Interviewer: The target is the SAV-6107-like HEPN domain-containing protein from Streptomyces, and the binder is a minibinder of 66 residues.
Target sequence: MRAEAPVHRWPDVGRMVDWRSADALVLTADSVLNRAVEAPPARELVEERSRRLRRGLGEWCEVFAGATHPGARALVRAGRRRVSRPEGGGGEENAWLVLRQVAALVRGFHDLAVRLRGHEGAESP
Starting binder sequence: QEEEEEFIEEFLKDGFTGEEFRKFIIFLIFIDLIDKIEKFFDKYGLDYPDKQKAQKKLWRIFRELL

Here is the predicted structure of the unmutated complex.
């Protein structure tokens, strides 16, 4: 007879997430997303933000990697595809659009994690 | 079918409102569409300005849905 495996629908984000770093990173994501899609910043800024946001996105994927909830699995699949994909052809304008996709995923993970953190607090009397 | 019902039920179990669920699903669809447009244009070697125009339109639509 096998013991029940612990299965978590969601990660324990209150314990697993470095919230100081996550909150700082989401501000970077917001600065990207708040900029008009037609108005890319300087190439060097796009490259710098892409490196930070890709690293952070990878970390988010690891936080949610063991979660069984189908929404978490969908986000992790999307994040992993974007982290592993080279920025590729299409020049500076394509790099900007890719950066926006990475930023949107970071924001999406952050929003979900904040929601889950609040839910954990509500359940904990 | 059955997976879709389970997906919705799983979110409702966690206390997500219908509006929170709707926003999450729209976000997932948007990300998937952006990725599909990129893959389609890359696969067929199509003109990068046309890809960029299509993606920019999706970004405008996404902003309005949120």
């Amino acid at each position: 007879m096998r013991a029940e495996a612990p299965v978590h629908r969601w990660p324990d984000v209150g314990r697993m997430v470095d919230w100081r770093s996550a909150d700082a990173l989401v501000l970077t994501a917001d600065s990207v997303l708040n900029r008009a899609v037609e108005a890319p910043p300087a190439r060097e800024l796009v490259e710098e933000r892409s490196r930070r946001l890709r690293r952070g996105l990878g970390e988010w994927c690891e936080v949610f990697a063991g979660a069984t909830h189908p929404g978490a699995r969908a986000l992790v699949r999307a994040g992993r595809r974007r982290v592993s994909r080279p920025e590729g052809g299409g020049g500076e304008e394509n790099a900007w659009l890719v950066l926006r996709q990475v930023a949107a995923l970071v924001r999406g993970f952050h929003d979900l994690a904040v929601r889950l953190r609040g839910h954990e607090g509500a359940e904990s009397p | 079918q059955e997976e879709e019902e389970e997906f919705i039920e799983e979110f409702l179990k966690d206390g997500f409102t219908g509006e929170e669920f709707r926003k999450f699903i729209i976000f997932l669809i948007f990300i998937d569409l952006i990725d599909k447009i990129e893959k389609f244009f890359d696969k067929y070697g199509l003109d990068y300005p046309d890809k960029q125009k299509a993606q920019k339109k999706l970004w405008r639509i996404f902003r309005e849905l949120l």
Every structure and every binding outcome discussed here is computed, inferred from predicted models and not measured. The first mutant carries two substitutions in the binder's helix 1, F7I and E10F. Could they boost the predicted binding to the target?

Designer: In the reference, F7 packs against the target's P70 and G71. E10 forms a salt bridge with the target's R9, adds a backbone hydrogen bond to it, and rests on H69 and P70. No, the pair is predicted to reduce binding. I7 now sits on H69 and P70, F10 lies against W10 and H69, and the whole pose shifts. One plausible reason is that phenylalanine has no charge to pair with R9, though F7I may contribute too.

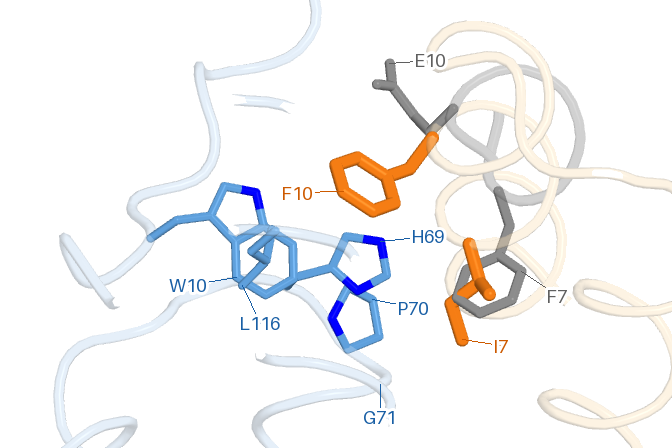
Close-up of F7I and E10F, with the old side chains in gray, the new ones in orange, and the target's W10, H69, P70, G71 and L116 in blue. In every panel, a dashed line is a polar contact in that particular model; the text counts only contacts that most of the models share.

Interviewer: Next, F16K in the loop after helix 1, together with E20N in helix 2. Would one expect this mutant to have a weaker predicted affinity than the reference?

Designer: F16 packs on the target's L112 and R115, and E20 packs on R115 while forming a salt bridge with it. Yes, the predicted binding is much weaker. The model can't place the mutant reliably, so there are no new contacts to read. The likely problem is charge: lysine brings a positive charge towards R115, and asparagine gives up the negative one that pairs with it.

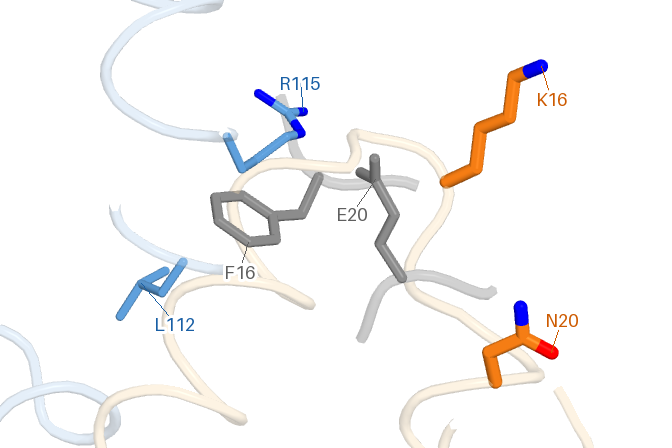
Close-up of F16K and E20N, with the target's L112 and R115.

Interviewer: Now E20Q with L28A, both in helix 2. How do they change predicted affinity for the target?

Designer: E20 has its salt bridge to the target's R115, and L28 packs on A74 and L75. The pair probably lowers affinity by a wide margin. Again the model settles on no dependable pose. Glutamine is close to glutamate in size but uncharged, and alanine is much smaller than leucine, so a lost ion pair and a thinner greasy contact are both reasonable suspects. The mutant can't separate them.

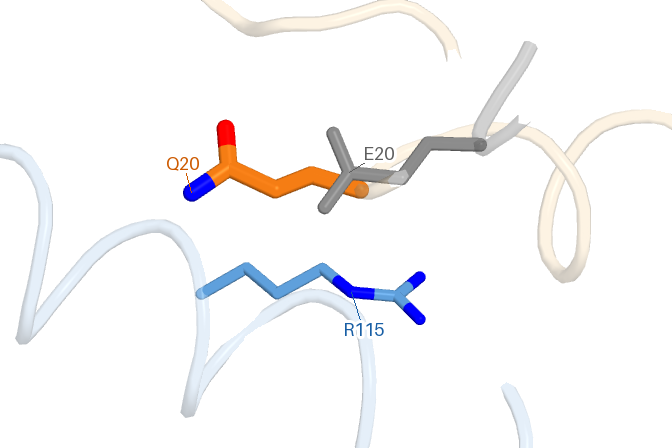
Close-up of E20Q beside the target's R115.

Interviewer: Suppose a mutant carries F11D in helix 1 and Q52A in helix 3. Would it be predicted to lose grip on the target?

Designer: F11 packs on the target's H69 and G71, while Q52 packs on E93 and L97. Yes, its grip is predicted to loosen. D11 moves to H8, A52 keeps only E93, and E10 loses its contacts with R9 and H69. A small charged side chain is probably a poor stand-in for a phenylalanine ring, and alanine offers less surface than glutamine. How much each one costs is unknown.

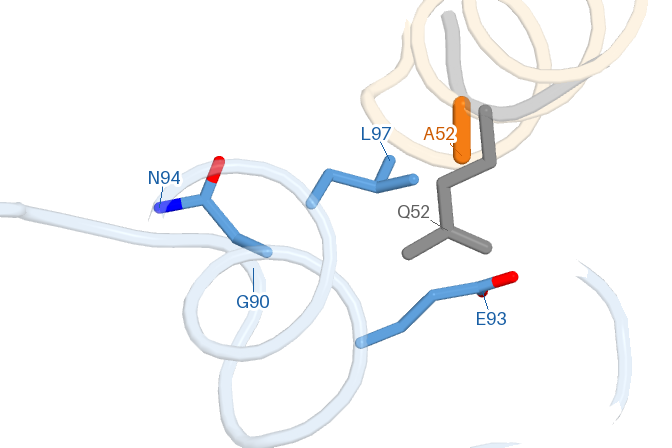
Close-up of Q52A, with the target's G90, E93, N94 and L97.

Interviewer: Two more in helix 3: Y48E and Q52I. Could they boost the predicted binding?

Designer: Y48 packs on the target's G90, and Q52 on E93 and L97. Yes, the pair is predicted to boost binding, so this mutant becomes the new reference. E48 makes only marginal contact around G90, G91 and N94, whereas I52 stays on E93 and L97. Isoleucine is more hydrophobic than glutamine, which probably suits L97. Y48E could also be helping, but its contacts don't show how.

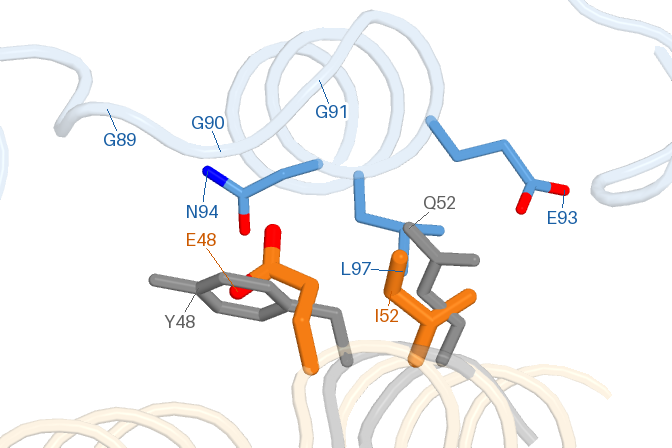
Close-up of Y48E and Q52I, with the target's G89, G90, G91, E93, N94 and L97.

Interviewer: Starting from that reference, take F24E in helix 2 and Q55L in helix 3. Would one anticipate a drop in predicted binding?

Designer: F24 packs on the target's G71 and L75, and Q55 on L97. Yes, the predicted binding is far weaker. E24 actually gains a salt bridge with R115, and L55 still touches L97. Meanwhile E10 drops R9 for H8, and D14 loses its own salt bridge with R9. It seems that a new ion pair doesn't make up for removing a large hydrophobic side chain from beside L75.

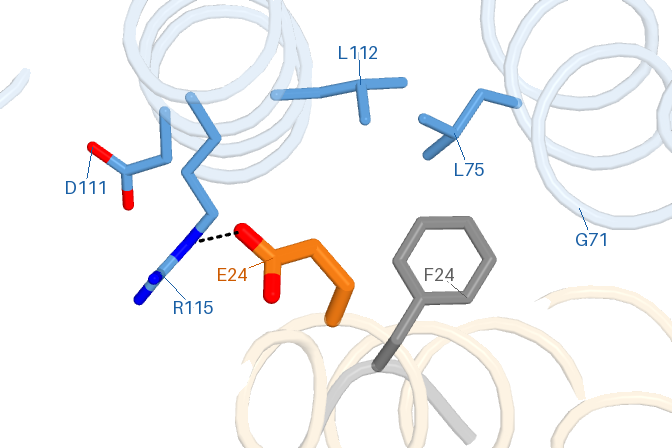
Close-up of F24E, with the target's G71, L75, D111, L112 and R115.

Interviewer: What about E38V in helix 2 with R63K in helix 3? How does that mutant's predicted affinity change?

Designer: The binder's E38 forms a salt bridge with the target's R82, while R63 has no steady contact with the target. Affinity probably goes down. V38 finds no lasting partner, K63 is as idle as R63, and D14 loses a hydrogen bond to H69. Valine carries no charge to answer an arginine, which is the likeliest explanation.

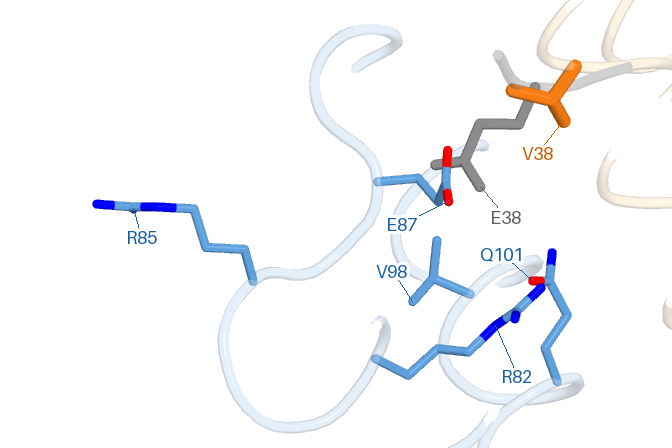
Close-up of E38V, with the target's R82, R85, E87, V98 and Q101.

Interviewer: Consider K56Y and W59D, both in helix 3. If that mutant were made, would it be expected to lose grip?

Designer: K56 packs on the target's V37 and forms a salt bridge with E93. W59 is a broad contact, covering L33, V37, R100 and Q101. Yes, its grip is predicted to loosen greatly. Y56 reaches V37 and L97, and D59 pairs with R100 but otherwise keeps only V37. Aspartate is far smaller than tryptophan and is charged, so the lost hydrophobic coverage probably matters more than the new salt bridge. K56Y also gives up the pairing with E93.

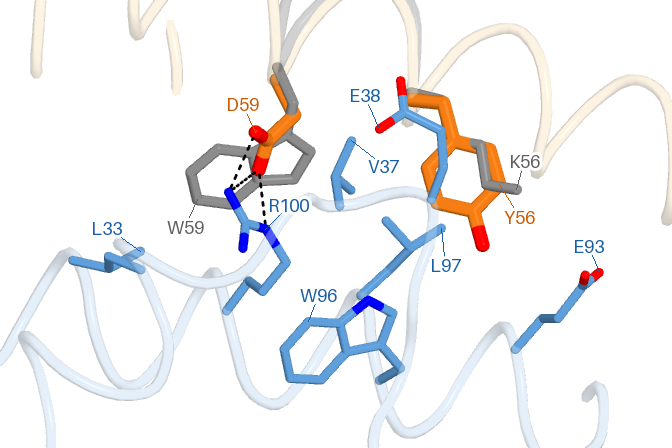
Close-up of K56Y and W59D, with the target's L33, V37, E38, E93, W96, L97 and R100.

Interviewer: Back in helix 2, I31L comes with K43E. Could this mutant boost the predicted binding?

Designer: I31 packs on the target's L105, and K43 has no steady contact. Yes, it is predicted to boost binding, and it takes over as the reference. L31 still sits on L105, E43 remains without a partner, and F16 now reaches W10. On the other side of the ledger, F27 loses G108 and E38 loses its salt bridge with R82. The contacts don't really explain the gain. Leucine is at least an equally greasy match for L105, and a negative charge at 43 may suit a target surface rich in arginine.

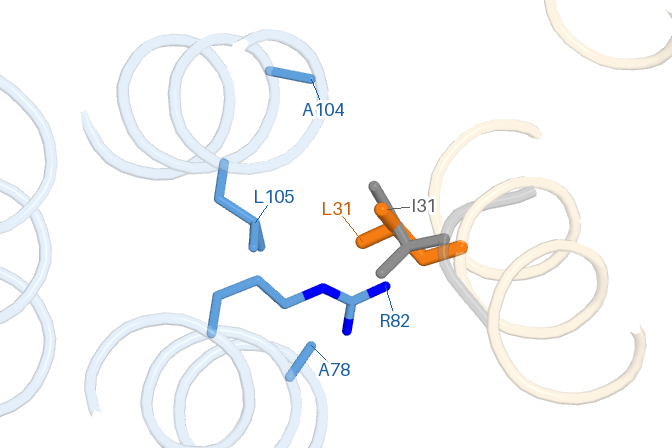
Close-up of I31L, with the target's A78, R82, A104 and L105.

Interviewer: With that reference, try F7I and F11L in helix 1. Would this mutant's predicted affinity fall below the reference's?

Designer: F7 packs on the target's P70, and F11 on H69. Yes, the predicted binding is much weaker. Oddly, the local contacts survive: I7 touches P70 and G71, and L11 stays on H69 with an added backbone hydrogen bond. The losses are nearby, where E10 drops its backbone hydrogen bond to R9, D14 its salt bridge with R9, and F16 its contact with W10. Perhaps the aromatic rings fill this region better than smaller aliphatic side chains.

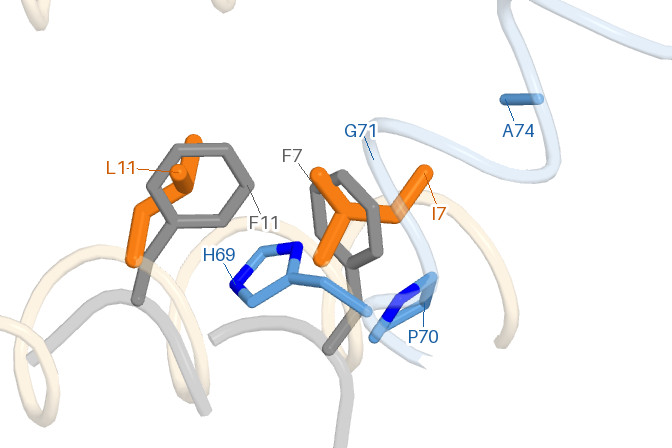
Close-up of F7I and F11L, with the target's H69, P70, G71 and A74.

Interviewer: F11L also appears with E6Y, again in helix 1. How does that pair change predicted affinity?

Designer: E6 has no steady contact, and F11 packs on the target's H69. The pair probably lowers affinity a great deal. Y6 finds no partner either, and L11 remains on H69. E10's backbone hydrogen bond and D14's salt bridge, both to R9, disappear. The contacts at the two changed positions don't account for so large a drop, though losing the aromatic ring at 11 is again a candidate.

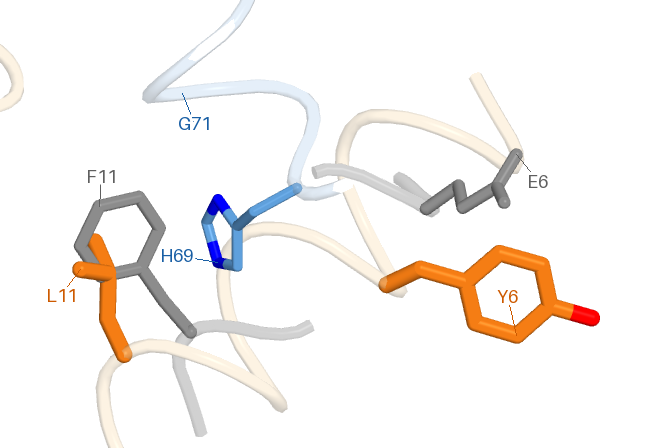
Close-up of E6Y and F11L, with the target's H69 and G71.

Interviewer: Now E20A in helix 2 with L66Y at the tail end of the binder. Would this mutant be predicted to lose its hold?

Designer: E20 packs on the target's R115 and forms a salt bridge with it, while L66 only grazes R107. Yes, its grip is predicted to loosen greatly. Y66 does pack on R107, but A20 has little left to offer R115, and E10 swaps R9 for H8. Alanine has neither the charge nor the reach of glutamate, which is the probable cost here.

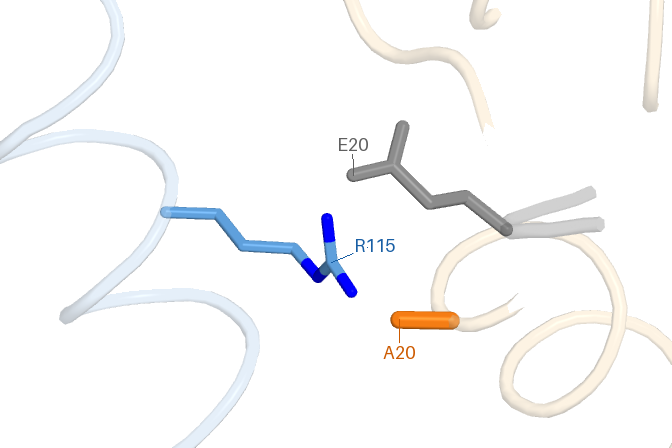
Close-up of E20A beside the target's R115.

Interviewer: Could E10R, paired with E20D, boost the predicted binding?

Designer: E10 forms its salt bridge and backbone hydrogen bond with the target's R9 and packs on H69 and P70. E20 pairs with R115. No, the mutant is predicted to reduce binding, and by a lot. D20 keeps the salt bridge with R115, but R10 merely brushes V7, and both F11's contact with H69 and D14's salt bridge with R9 are lost. Arginine facing arginine is probably repulsive.

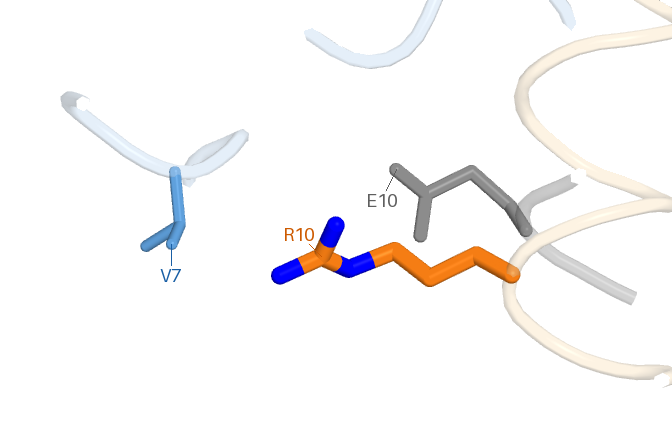
Close-up of E10R beside the target's V7.

Interviewer: Then E10I in helix 1 with L31R in helix 2. Would one anticipate a lower predicted affinity?

Designer: E10 holds the target's R9 as before, and L31 packs on L105. Yes, the predicted binding is far weaker, and the mutant has no trustworthy modelled pose. Isoleucine can't form an ion pair with R9, and a charged arginine is a likely mismatch for L105. Either could be responsible.

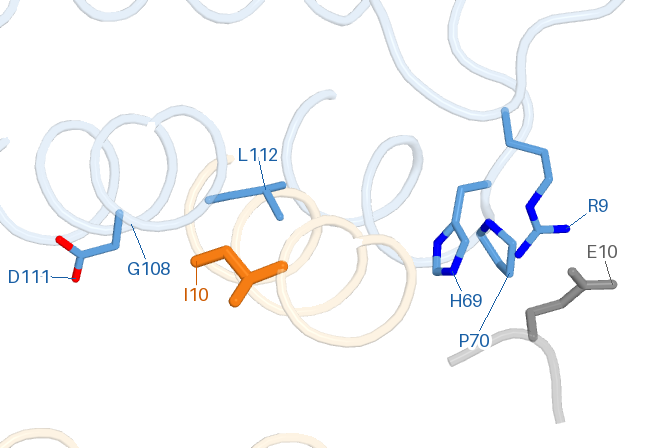
Close-up of E10I, with the target's R9, H69, P70, G108, D111 and L112.

Interviewer: F11Y keeps an aromatic ring in helix 1, and R60N joins it in helix 3. How does predicted affinity change?

Designer: F11 packs on the target's H69, and R60 forms a salt bridge with the target's E38. Affinity probably falls. Y11 turns to H8 and P70, N60 keeps a hydrogen bond to the target's E38 in place of the ion pair, and E10 loses R9. Tyrosine's added polar group may be unwelcome, and asparagine lacks arginine's charge.

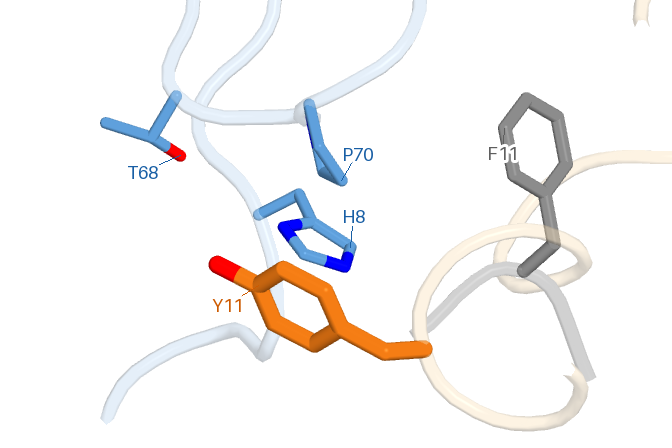
Close-up of F11Y, with the target's H8, T68 and P70.

Interviewer: Next, E10D in helix 1 with L28V in helix 2. Is this mutant predicted to keep its grip?

Designer: E10 makes its usual contacts with the target's R9, H69 and P70, and L28 packs on A74. No, its grip is predicted to loosen greatly. V28 stays on A74, but D10 shifts to V7, and the salt bridges to R9 from both 10 and 14 vanish. Aspartate has the right charge but is shorter, so length probably matters at 10.

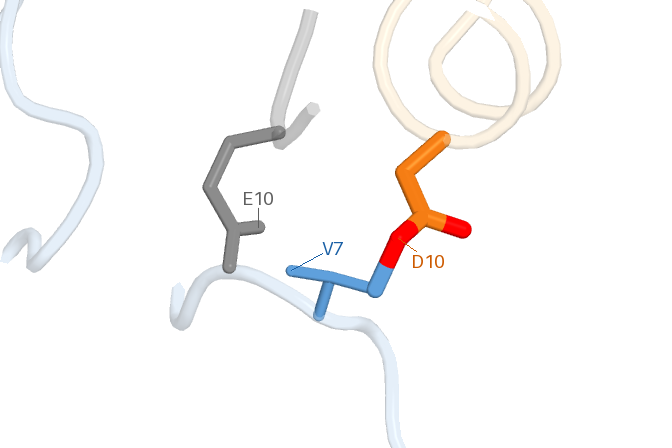
Close-up of E10D beside the target's V7.

Interviewer: So which design ends up best in the predictions?

Designer: The reference carrying Y48E, Q52I, I31L and K43E, which is predicted to be far better than the starting binder.
Best binder sequence: QEEEEEFIEEFLKDGFTGEEFRKFIIFLIFLDLIDKIEKFFDEYGLDEPDKIKAQKKLWRIFRELL

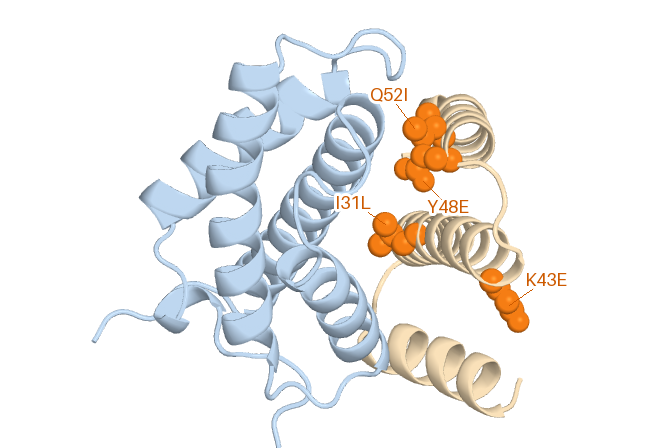
The whole final complex, with the target in pale blue, the binder in pale orange, and the side chains that differ from the start as orange spheres.

Interviewer: What does this target want from a binder?

Designer: The predictions favor acids facing its arginines. Glutamate at 10 pairs with R9 and at 20 with R115. Four replacements at each are predicted to be worse, including aspartate, though always alongside another substitution. D14, D35 and E38 add further pairs with arginines.

Between those acids, the predictions favor hydrophobic side chains: phenylalanine at 7, 11, 16 and 24, leucine at 28 and 31, and tryptophan at 59. At 11, aspartate, leucine and tyrosine are all predicted to fare worse. At 52, isoleucine against L97 appears in a predicted gain and alanine in a predicted loss, so a fuller greasy side chain looks preferable. On the same helix, K56 and R60 suit the target's E93 and E38.

What to avoid, on these predictions, is a charge in place of a greasy contact, even when it finds a salt bridge, as at 24 and 59, and a positive charge close to R9 or R115. Because the substitutions came in pairs, each single-position lesson remains tentative.